# Covering a greasy helix and its neighbouring strands: a minibinder, edit by edit

The surface we want to cover is largely nonpolar. It combines one face of the target's first helix, rich in aliphatic and aromatic side chains, with nearby strands and loops that add more greasy residues and a few polar ones. The target is a DUF4352 domain-containing protein from an Oscillospiraceae bacterium, and the binder is a 70-residue minibinder. Every structure and every verdict on binding here is computed; nothing has been measured at the bench.

Target sequence: MFRYGKRVLMVFAAIYIGMMAAACDEKDPKKESNSKGKTTTTAASKDETFGLNETAVFSDLKIAAIEIKASGGSEYNKPGSGNVFVGVKFTIENISNQDQIISSILLFDAYADDVKSDLSITASMEFNSKTLDGTVAPGKKLIGYYTMELPTTTKMIELNVKSDWLSNAKAKFVLDMPK

Starting binder sequence: GDDDDDDDDGDDFSKRLPKAVRDKLDFFANAFLMFYYRLARKGKFDNPEVKKKFLKKLDDFLDYFEKVLQ

Predicted complex (target, then binder):
Amino acid sequence: MFRYGKRVLMVFAAIYIGMMAAACDEKDPKKESNSKGKTTTTAASKDETFGLNETAVFSDLKIAAIEIKASGGSEYNKPGSGNVFVGVKFTIENISNQDQIISSILLFDAYADDVKSDLSITASMEFNSKTLDGTVAPGKKLIGYYTMELPTTTKMIELNVKSDWLSNAKAKFVLDMPK
Amino acid sequence: GDDDDDDDDGDDFSKRLPKAVRDKLDFFANAFLMFYYRLARKGKFDNPEVKKKFLKKLDDFLDYFEKVLQ
């Protein structure tokens, strides 16, 4: 039984159908159109750690966590017992000459005190800002919250952010829970 | 007293899931679609490992959507 909107269902069905129609072999990639020519060198070959208001610079993006805050929710949207909503505000600037597509689901991985934390859509309802999803034109910025529902006992949040889903390069943002 | 409505029983509240939540889900789904098109246009899905990883991520996201809409 599905309980989400028809539009979301159609989007995902189109992706599944498109991938099935490709009819790709497992062992025989059609050609070595693997990594196209010179993938720009990753900005860092090893994970680098960033705090609040520190900018991670990739070849195509500048990414910074500029705010972290917590919310106890609203009258009709409260976190579960023992939890709190947490939002981390990012700026993402496209410093390349091509459009860059940002997906908070594909490019972000979060951990709270070393426990995997998923994006919380219900938490995002409590933060009056755009999500970190969309196309960013050259020279432009995307500003929005990455949102979670975390235990109130959480001390530290780790957000691993990639500039490109297939890249090994990532920046680790390590932030203290707000008071 | 409020069974006079012929239809106030059952799970009417699930049908009133806030529009704002559904609109947010559309934003996330659209980003998945845009990523899919870019990767497909660049031929990245000719690699079966890339295809498998992307489909796994899509499955995980669908499971999460289902939980949110419960």

On the target, the first helix offers Tyr4, Val8, Phe12, Ile15 and Met19. Beside it lie Ile101, Ile105 and Leu106, then Ile121 and the loop residues Trp165 and Leu166. The binder has two helices joined by a short loop, with an acidic, probably flexible tail in front.

Each mutant is compared with the parent, meaning the best design so far. The starting parent has no reliable predicted pose, so we cannot yet say what its side chains touch.

## p.Phe32His

Phe32 sits in the middle of the binder's first helix. The edit replaces a nonpolar aromatic ring with a smaller, more polar one. What Phe32 touches in the parent is unclear, for want of a trustworthy pose.

The edit is expected to reduce affinity, and the parent stays. The mutant has no reliable pose either. A likely reason is polarity: histidine is less at home than phenylalanine against a greasy surface.

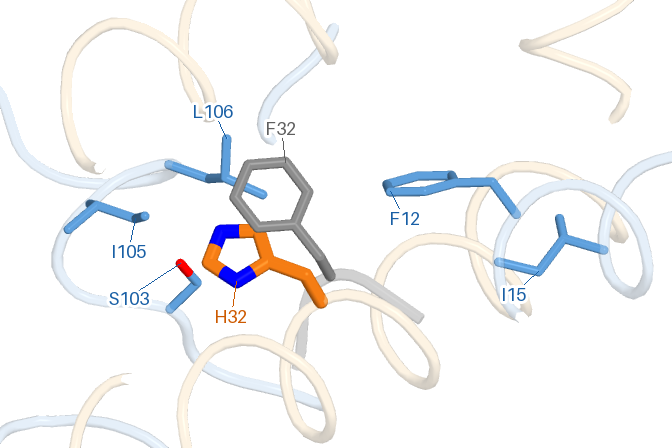
Close-up of p.Phe32His, with the old side chain in gray, the new one in orange and target residues, including Phe12, Ile15 and Leu106, in blue. The close-ups each come from a single predicted structure, whose polar contacts are dashed; the description keeps to bonds found in a majority of the models.

## p.Lys57Arg

Lys57 is in the binder's second helix. The edit keeps the positive charge but brings a bulkier head group. The old lysine has no contacts we can read with confidence.

The predicted effect is negative, so the edit is dropped. The mutant's pose is just as uncertain, and no contact explains the loss. Since the charge is unchanged, size may matter, but that is only a guess.

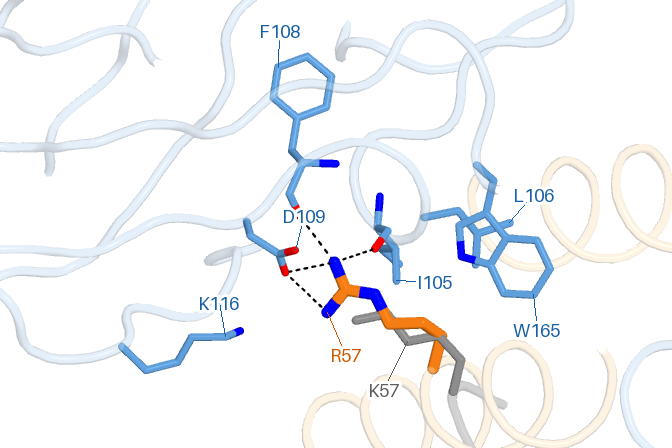
Close-up of p.Lys57Arg, with target residues including Ile105, Leu106 and Trp165.

## p.Ala20Arg

Ala20 lies near the start of the first helix. Here a tiny side chain becomes a long, charged one. Again, the parent gives no dependable contacts for the alanine.

This mutant is predicted to be neutral, and the parent is kept. Arginine gains no contact we can trust. Perhaps the position has room for a larger side chain, though the model is too uncertain to show it.

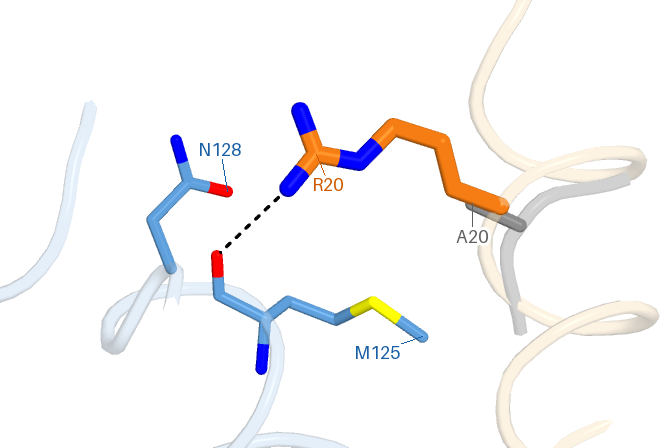
Close-up of p.Ala20Arg, with target residues Met125 and Asn128.

## p.Asp26Thr

Asp26 is also in the first helix. The edit removes a negative charge and leaves a small polar side chain. The contacts of the aspartate are unresolved.

The edit is predicted to be deleterious, and Asp26 remains in the parent. Threonine has no settled contacts to compare. Loss of the charge may contribute, but the model does not show how.

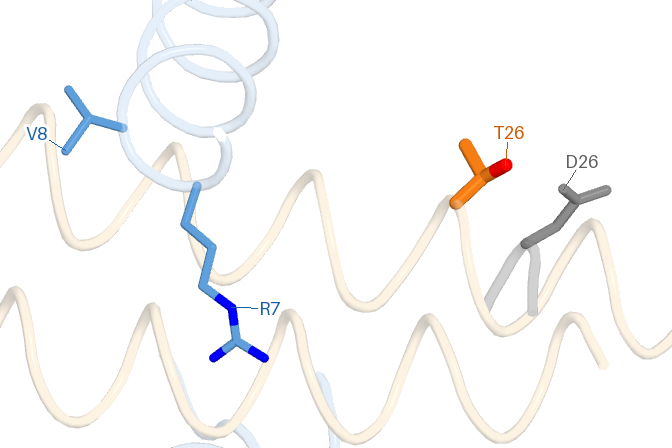
Close-up of p.Asp26Thr, with target residues Arg7 and Val8.

## p.Ala20Ile/p.Leu62Lys

Two edits come together here. Ala20, in the first helix, becomes a larger nonpolar residue, while Leu62, in the second, trades a greasy side chain for a charged one. Neither old residue has a readable contact.

The pair is predicted to be neutral, and neither edit is carried forward. With no reliable pose for the mutant, we can't tell whether both edits are harmless or whether one offsets the other.

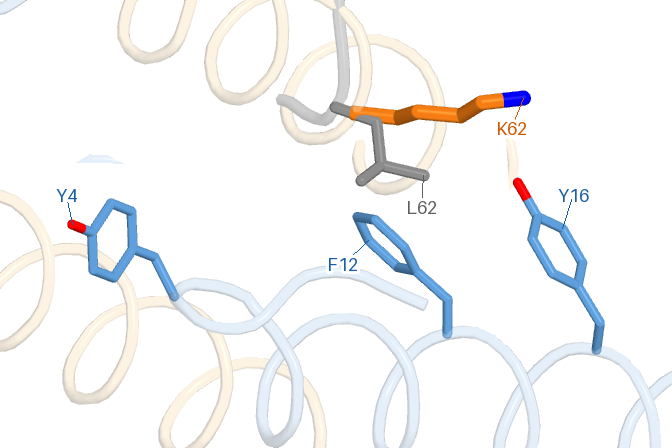
Close-up of p.Leu62Lys from the double mutant, with target residues Tyr4, Phe12 and Tyr16.

## p.Phe45Tyr

Phe45 sits in the loop between the helices. Tyrosine keeps the ring and adds a hydroxyl. What the phenylalanine touches is not established.

The mutant is expected to reduce affinity, and Phe45 stays. Its contacts are no clearer than before. The added polarity may be unwelcome here, which would fit a ring that prefers nonpolar surroundings.

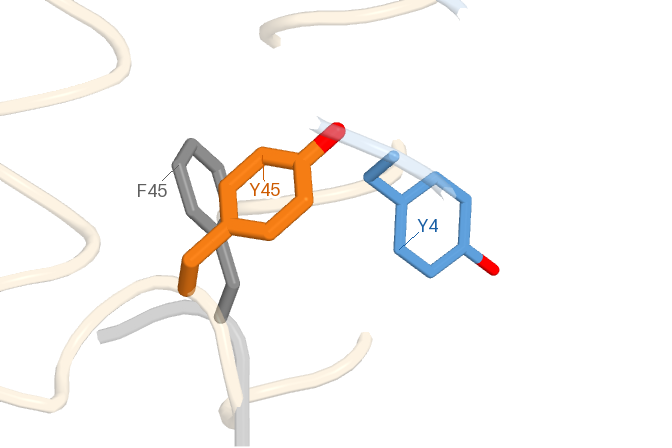
Close-up of p.Phe45Tyr, the old binder laid onto the new pose, with target residue Tyr4.

## p.Tyr36Glu

Tyr36 is in the second half of the first helix. The edit swaps a large aromatic side chain for a shorter, negatively charged one. The parent offers no firm contact for the tyrosine.

The predicted effect is negative, and the parent is unchanged. Glutamate gains nothing we can identify. The likely cost is a charge in place of an aromatic ring, on a binder facing a mostly greasy surface.

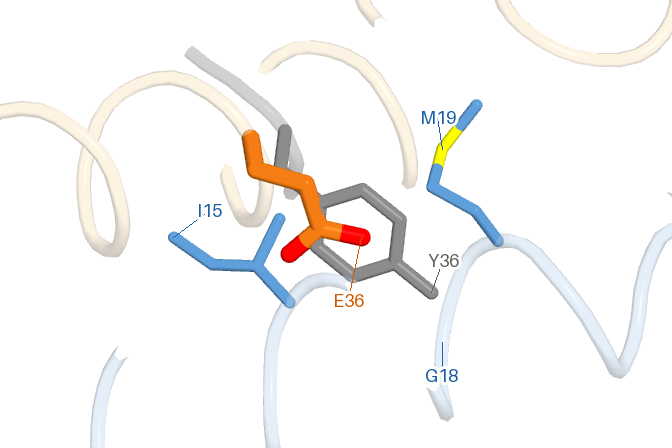
Close-up of p.Tyr36Glu, with target residues Ile15, Gly18 and Met19.

## p.Leu62Ile

We return to Leu62 in the second helix, now with a subtle edit: same size, same greasiness, different branching. The leucine's contacts are still unresolved.

It is predicted to be neutral, so the parent keeps its leucine. The isoleucine has no dependable contacts either. The close similarity of the two side chains probably accounts for the result.

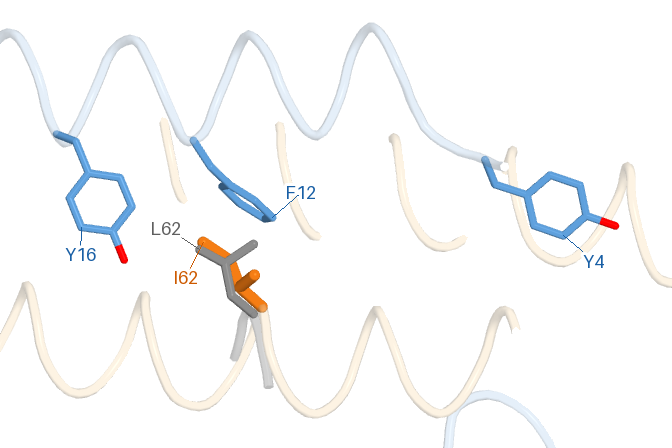
Close-up of p.Leu62Ile, with target residues Tyr4, Phe12 and Tyr16.

## p.Ala31Leu

Ala31 sits mid-way along the first helix, next to Phe32. The edit enlarges a small nonpolar side chain. No contact can be assigned to the alanine.

This edit is predicted to be beneficial, and Leu31 joins the parent. The new leucine rests against target Asp133, in a pose now clear enough to read. A larger side chain probably covers more of the surface than alanine could.

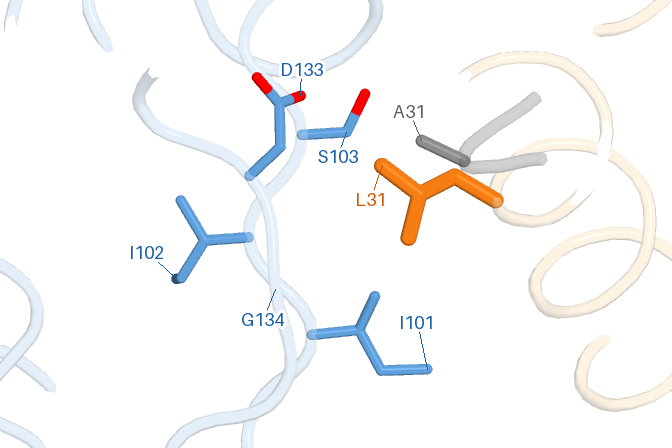
Close-up of p.Ala31Leu, with target residues including Ile101, Asp133 and Gly134.

## p.Phe54Met

Phe54 is in the second helix, where its ring lies against target Met19 and Trp165. The edit exchanges the ring for a slimmer, flexible, still nonpolar side chain.

The mutant is expected to reduce affinity greatly, and Phe54 is retained. The reliable pose disappears, so methionine has no contacts to report. Loss of the broad aromatic surface is a plausible cause in this parent.

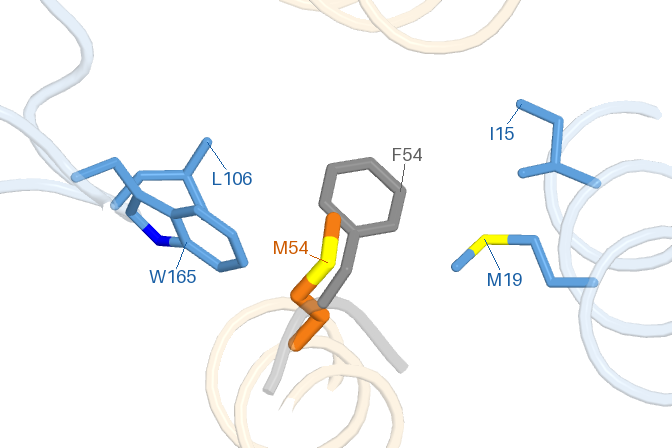
Close-up of p.Phe54Met, the variant laid onto the earlier design's pose, with target residues Ile15, Met19, Leu106 and Trp165.

## p.Lys51Ile

Lys51, near the start of the second helix, lies along target Met19. The edit removes its charge and shortens the side chain, leaving a purely nonpolar one.

The predicted effect is strongly negative, and the lysine stays. The pose is no longer dependable, and isoleucine has no contact we can name. That is puzzling beside a nonpolar methionine; the missing length or charge may matter, but the contacts do not settle it.

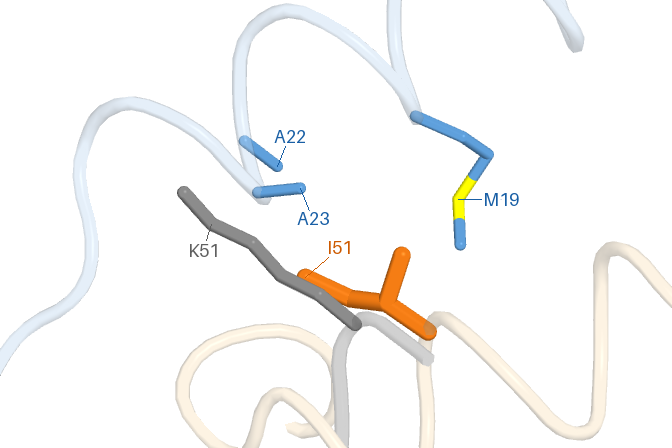
Close-up of p.Lys51Ile, with target residues Met19, Ala22 and Ala23.

## p.Lys24Asp

Lys24 is in the first helix. Its side chain lies against target Ile121 and Thr131, hydrogen-bonds to Thr131, and forms another hydrogen bond with the backbone of target Ser129. The edit reverses the charge and shortens the reach.

It is predicted to be highly deleterious, and the parent keeps Lys24. None of those contacts can be read in the mutant, whose pose is unreliable. A short, negative aspartate probably cannot stand in for the long lysine.

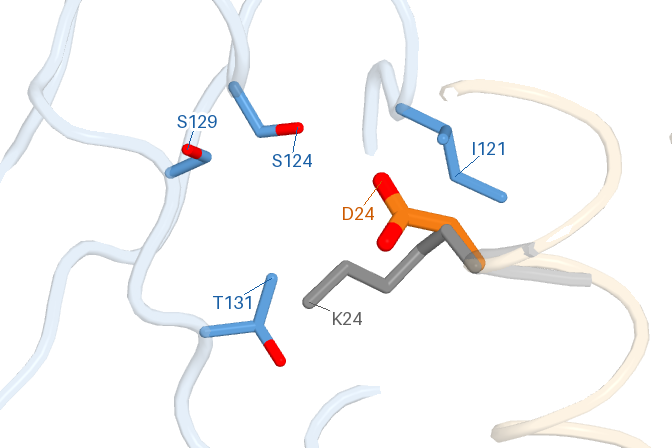
Close-up of p.Lys24Asp, with target residues Ile121, Ser124, Ser129 and Thr131.

## p.Tyr64Phe

Tyr64, late in the second helix, packs against target Leu119 and Ile121, and its side chain hydrogen-bonds to the backbone of Leu119. The edit removes only the hydroxyl.

The mutant is expected to enhance affinity, and Phe64 enters the parent. The hydrogen bond is gone, but the ring now touches target Ile105 as well as Leu119 and Ile121. The greasier ring probably suits these neighbours better. The whole pose also shifts, though: binder Leu25 now meets target Tyr4, Lys42 hydrogen-bonds to target Gln98 and Lys53 reaches Leu166, while binder Phe13, Ala29 and Phe35 lose their contacts with target Tyr76, Val8 and Ser103.

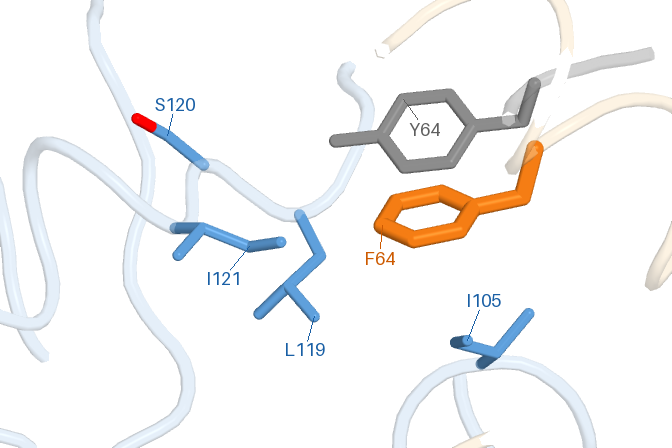
Close-up of p.Tyr64Phe, with target residues Ile105, Leu119, Ser120 and Ile121.

## p.Phe54Met, revisited

The same edit is now tried in a changed parent. In this pose, Phe54 packs against target Ile15 and Met19.

This time the predicted effect is positive, and Met54 is carried forward. The methionine still touches Met19 but not Ile15. Elsewhere, the side chain of binder Lys57 gains a hydrogen bond to the backbone of target Trp165, and binder Leu33 loses its contact with Ile15. The slimmer side chain may fit the shifted pose better; the earlier result warns that this depends on context.

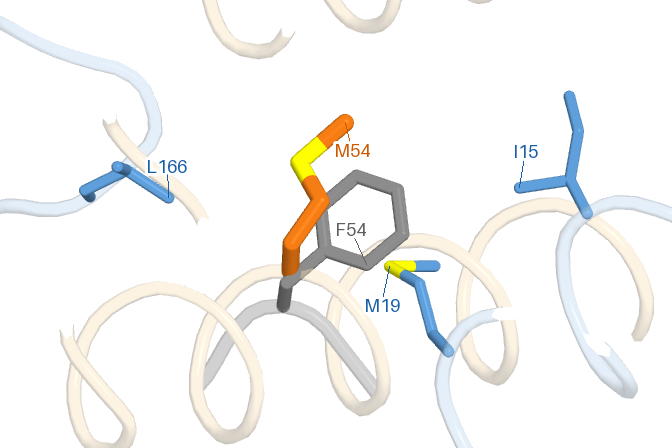
Close-up of p.Phe54Met in the later parent, with target residues Ile15, Met19 and Leu166.

## p.Leu62Ile, revisited

This edit also returns. Leu62 now has a readable contact, with target Phe12.

The mutant is expected to reduce affinity greatly, so Leu62 stays. Isoleucine still touches Phe12, so the local contact does not explain the loss. Binder Leu33 even regains target Ile15. However, the hydrogen bonds from Lys42 to Gln98 and from Lys57 to the backbone of Trp165 vanish, and the change in side-chain shape may have disturbed the fit at a distance.

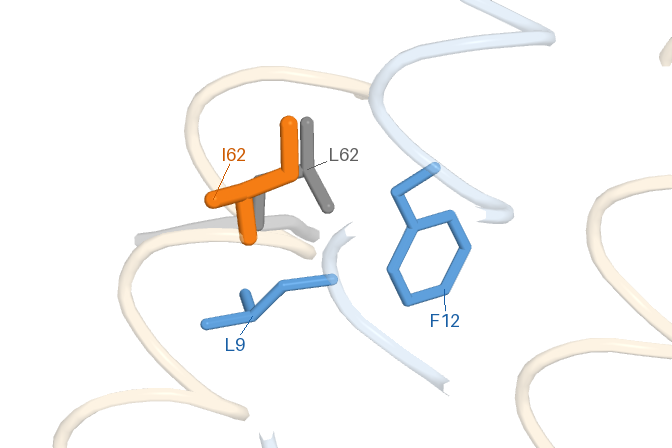
Close-up of p.Leu62Ile in the later parent, with target residues Leu9 and Phe12.

## p.Phe35Lys/p.Lys51Arg

Another pair. Phe35, in the first helix, packs against target Ile101, Trp165 and Leu166, and the edit makes it long and charged. Lys51, in the second helix, makes only glancing contact with target Met19, Ala22 and Ala23; arginine keeps its charge and adds bulk.

Together the edits are predicted to be beneficial, and both join the parent. Lys35 still lies along Ile101 and Trp165, while Arg51 settles against Ala22 and Ala23. Binder Leu33 meets Ile15 again, Lys57 packs on Trp165, and Met54 moves from Met19 to Leu166. The long side chains may be able to cover nonpolar neighbours with their carbon portions, but the gain cannot be assigned to either edit.

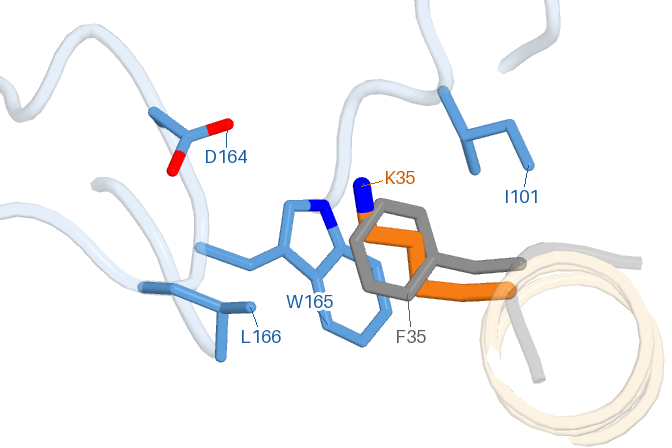
Close-up of p.Phe35Lys from the double mutant, with target residues Ile101, Asp164, Trp165 and Leu166.

## p.Lys24Arg/p.Tyr36Arg

Both edits fall in the first helix. Lys24 packs against target Ile121 and Thr131, and its side chain hydrogen-bonds to the backbone of Ser129. Tyr36 lies against target Ile15 and Met19. Both become arginine.

The pair is predicted to be highly deleterious, and the parent is unchanged. No dependable contact remains at either position. Putting a charge where Tyr36 meets nonpolar residues is a likely cost, but the share owed to Lys24Arg is unknown.

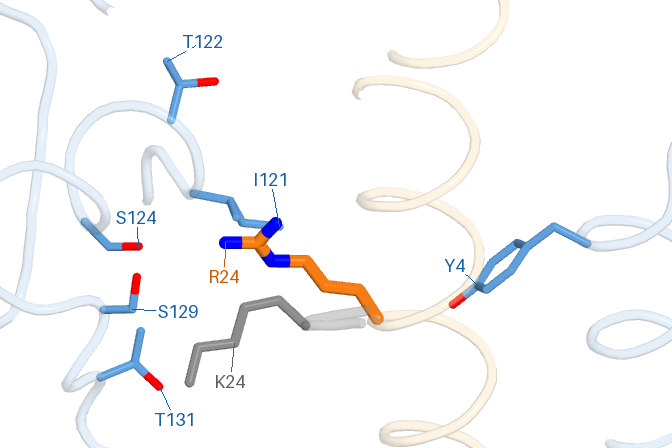
Close-up of p.Lys24Arg from the double mutant, the variant laid onto the earlier design's pose, with target residues including Ile121, Ser129 and Thr131.

## p.Arg51Tyr

Arg51 packs against target Ala22 and Ala23. The edit replaces its charged side chain with an aromatic one.

It is predicted to be neutral, and Arg51 remains. The tyrosine finds no lasting contact, and the pose shifts: binder Leu25, Tyr36 and Phe45 lose contacts with target Tyr4, Ile15 and Met19, respectively. Since the overall prediction hardly changes, the arginine's contact with two small alanines probably contributes little.

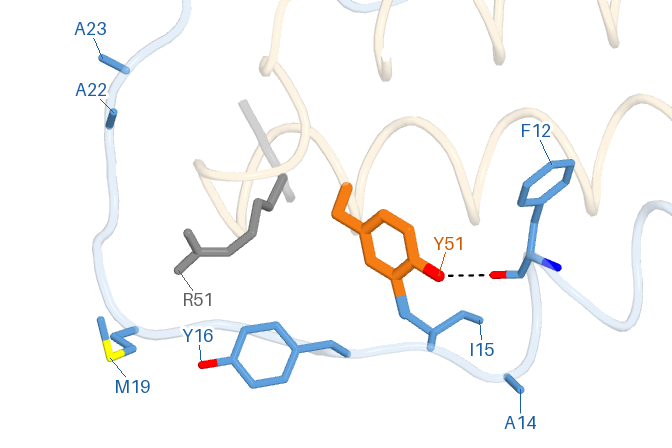
Close-up of p.Arg51Tyr, with target residues including Met19, Ala22 and Ala23.

## The design that leads

The best design is the parent that entered this last comparison. It carries Leu31, Lys35, Arg51, Met54 and Phe64, and its predicted affinity is far better than the start's, with a confident computed interface.

Final binder sequence: GDDDDDDDDGDDFSKRLPKAVRDKLDFFANLFLMKYYRLARKGKFDNPEVRKKMLKKLDDFLDFFEKVLQ

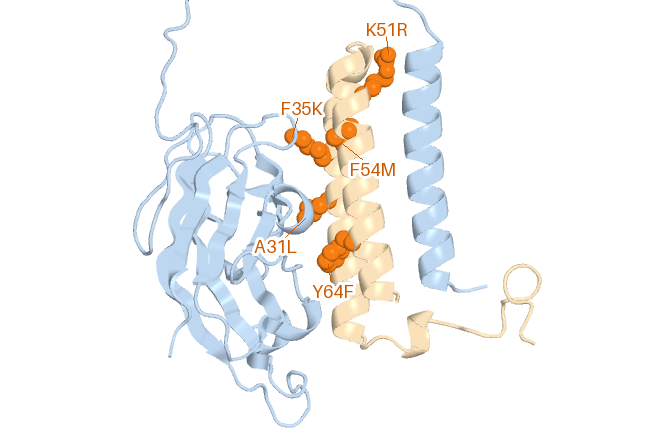
The whole final complex, target in pale blue and binder in pale orange, with the side chains that differ from the start as orange spheres.

## What this target wants from a binder

The predictions favor two helices that present a continuous nonpolar face. From the first, Phe28, Leu31, Phe32 and Tyr36 cover target residues such as Ile105, Ile101, Trp165 and Met19. From the second, Leu55, Leu58, Phe61, Leu62, Phe64 and Phe65 run along the target's first helix and the neighbouring Ile105, Leu119 and Ile121.

Within that face, the detail matters. Position 31 favors leucine over alanine, and position 64 favors phenylalanine over tyrosine, though a shift in pose came with that gain. Position 32 favors phenylalanine over histidine. At 36, glutamate is disfavored, and arginine appeared only in a failing pair. At 62, leucine is the safer choice: isoleucine looked harmless in the uncertain starting model but costly in a later parent. At 54, the preference between phenylalanine and methionine flips with the parent, so it is worth retesting whenever the pose moves.

Polar side chains earn their place at the rim. Lys24 reaches the backbone of target Ser129, and aspartate there is strongly disfavored. Arg38 and Lys42 hydrogen-bond to Gln98, Lys53 reaches the backbone of Leu166, and Lys67 pairs with the opposite charge of Asp118. Lys35 is compatible with the best design, but its own effect was never isolated. Position 51 accepts arginine or tyrosine about equally in the final parent, whereas isoleucine did badly in an earlier one.

What the predictions advise against, then, is charge or extra polarity within the greasy face, and the loss of a long, positive side chain at position 24. They also suggest rechecking old verdicts, because the same edit can change its effect once its surroundings change.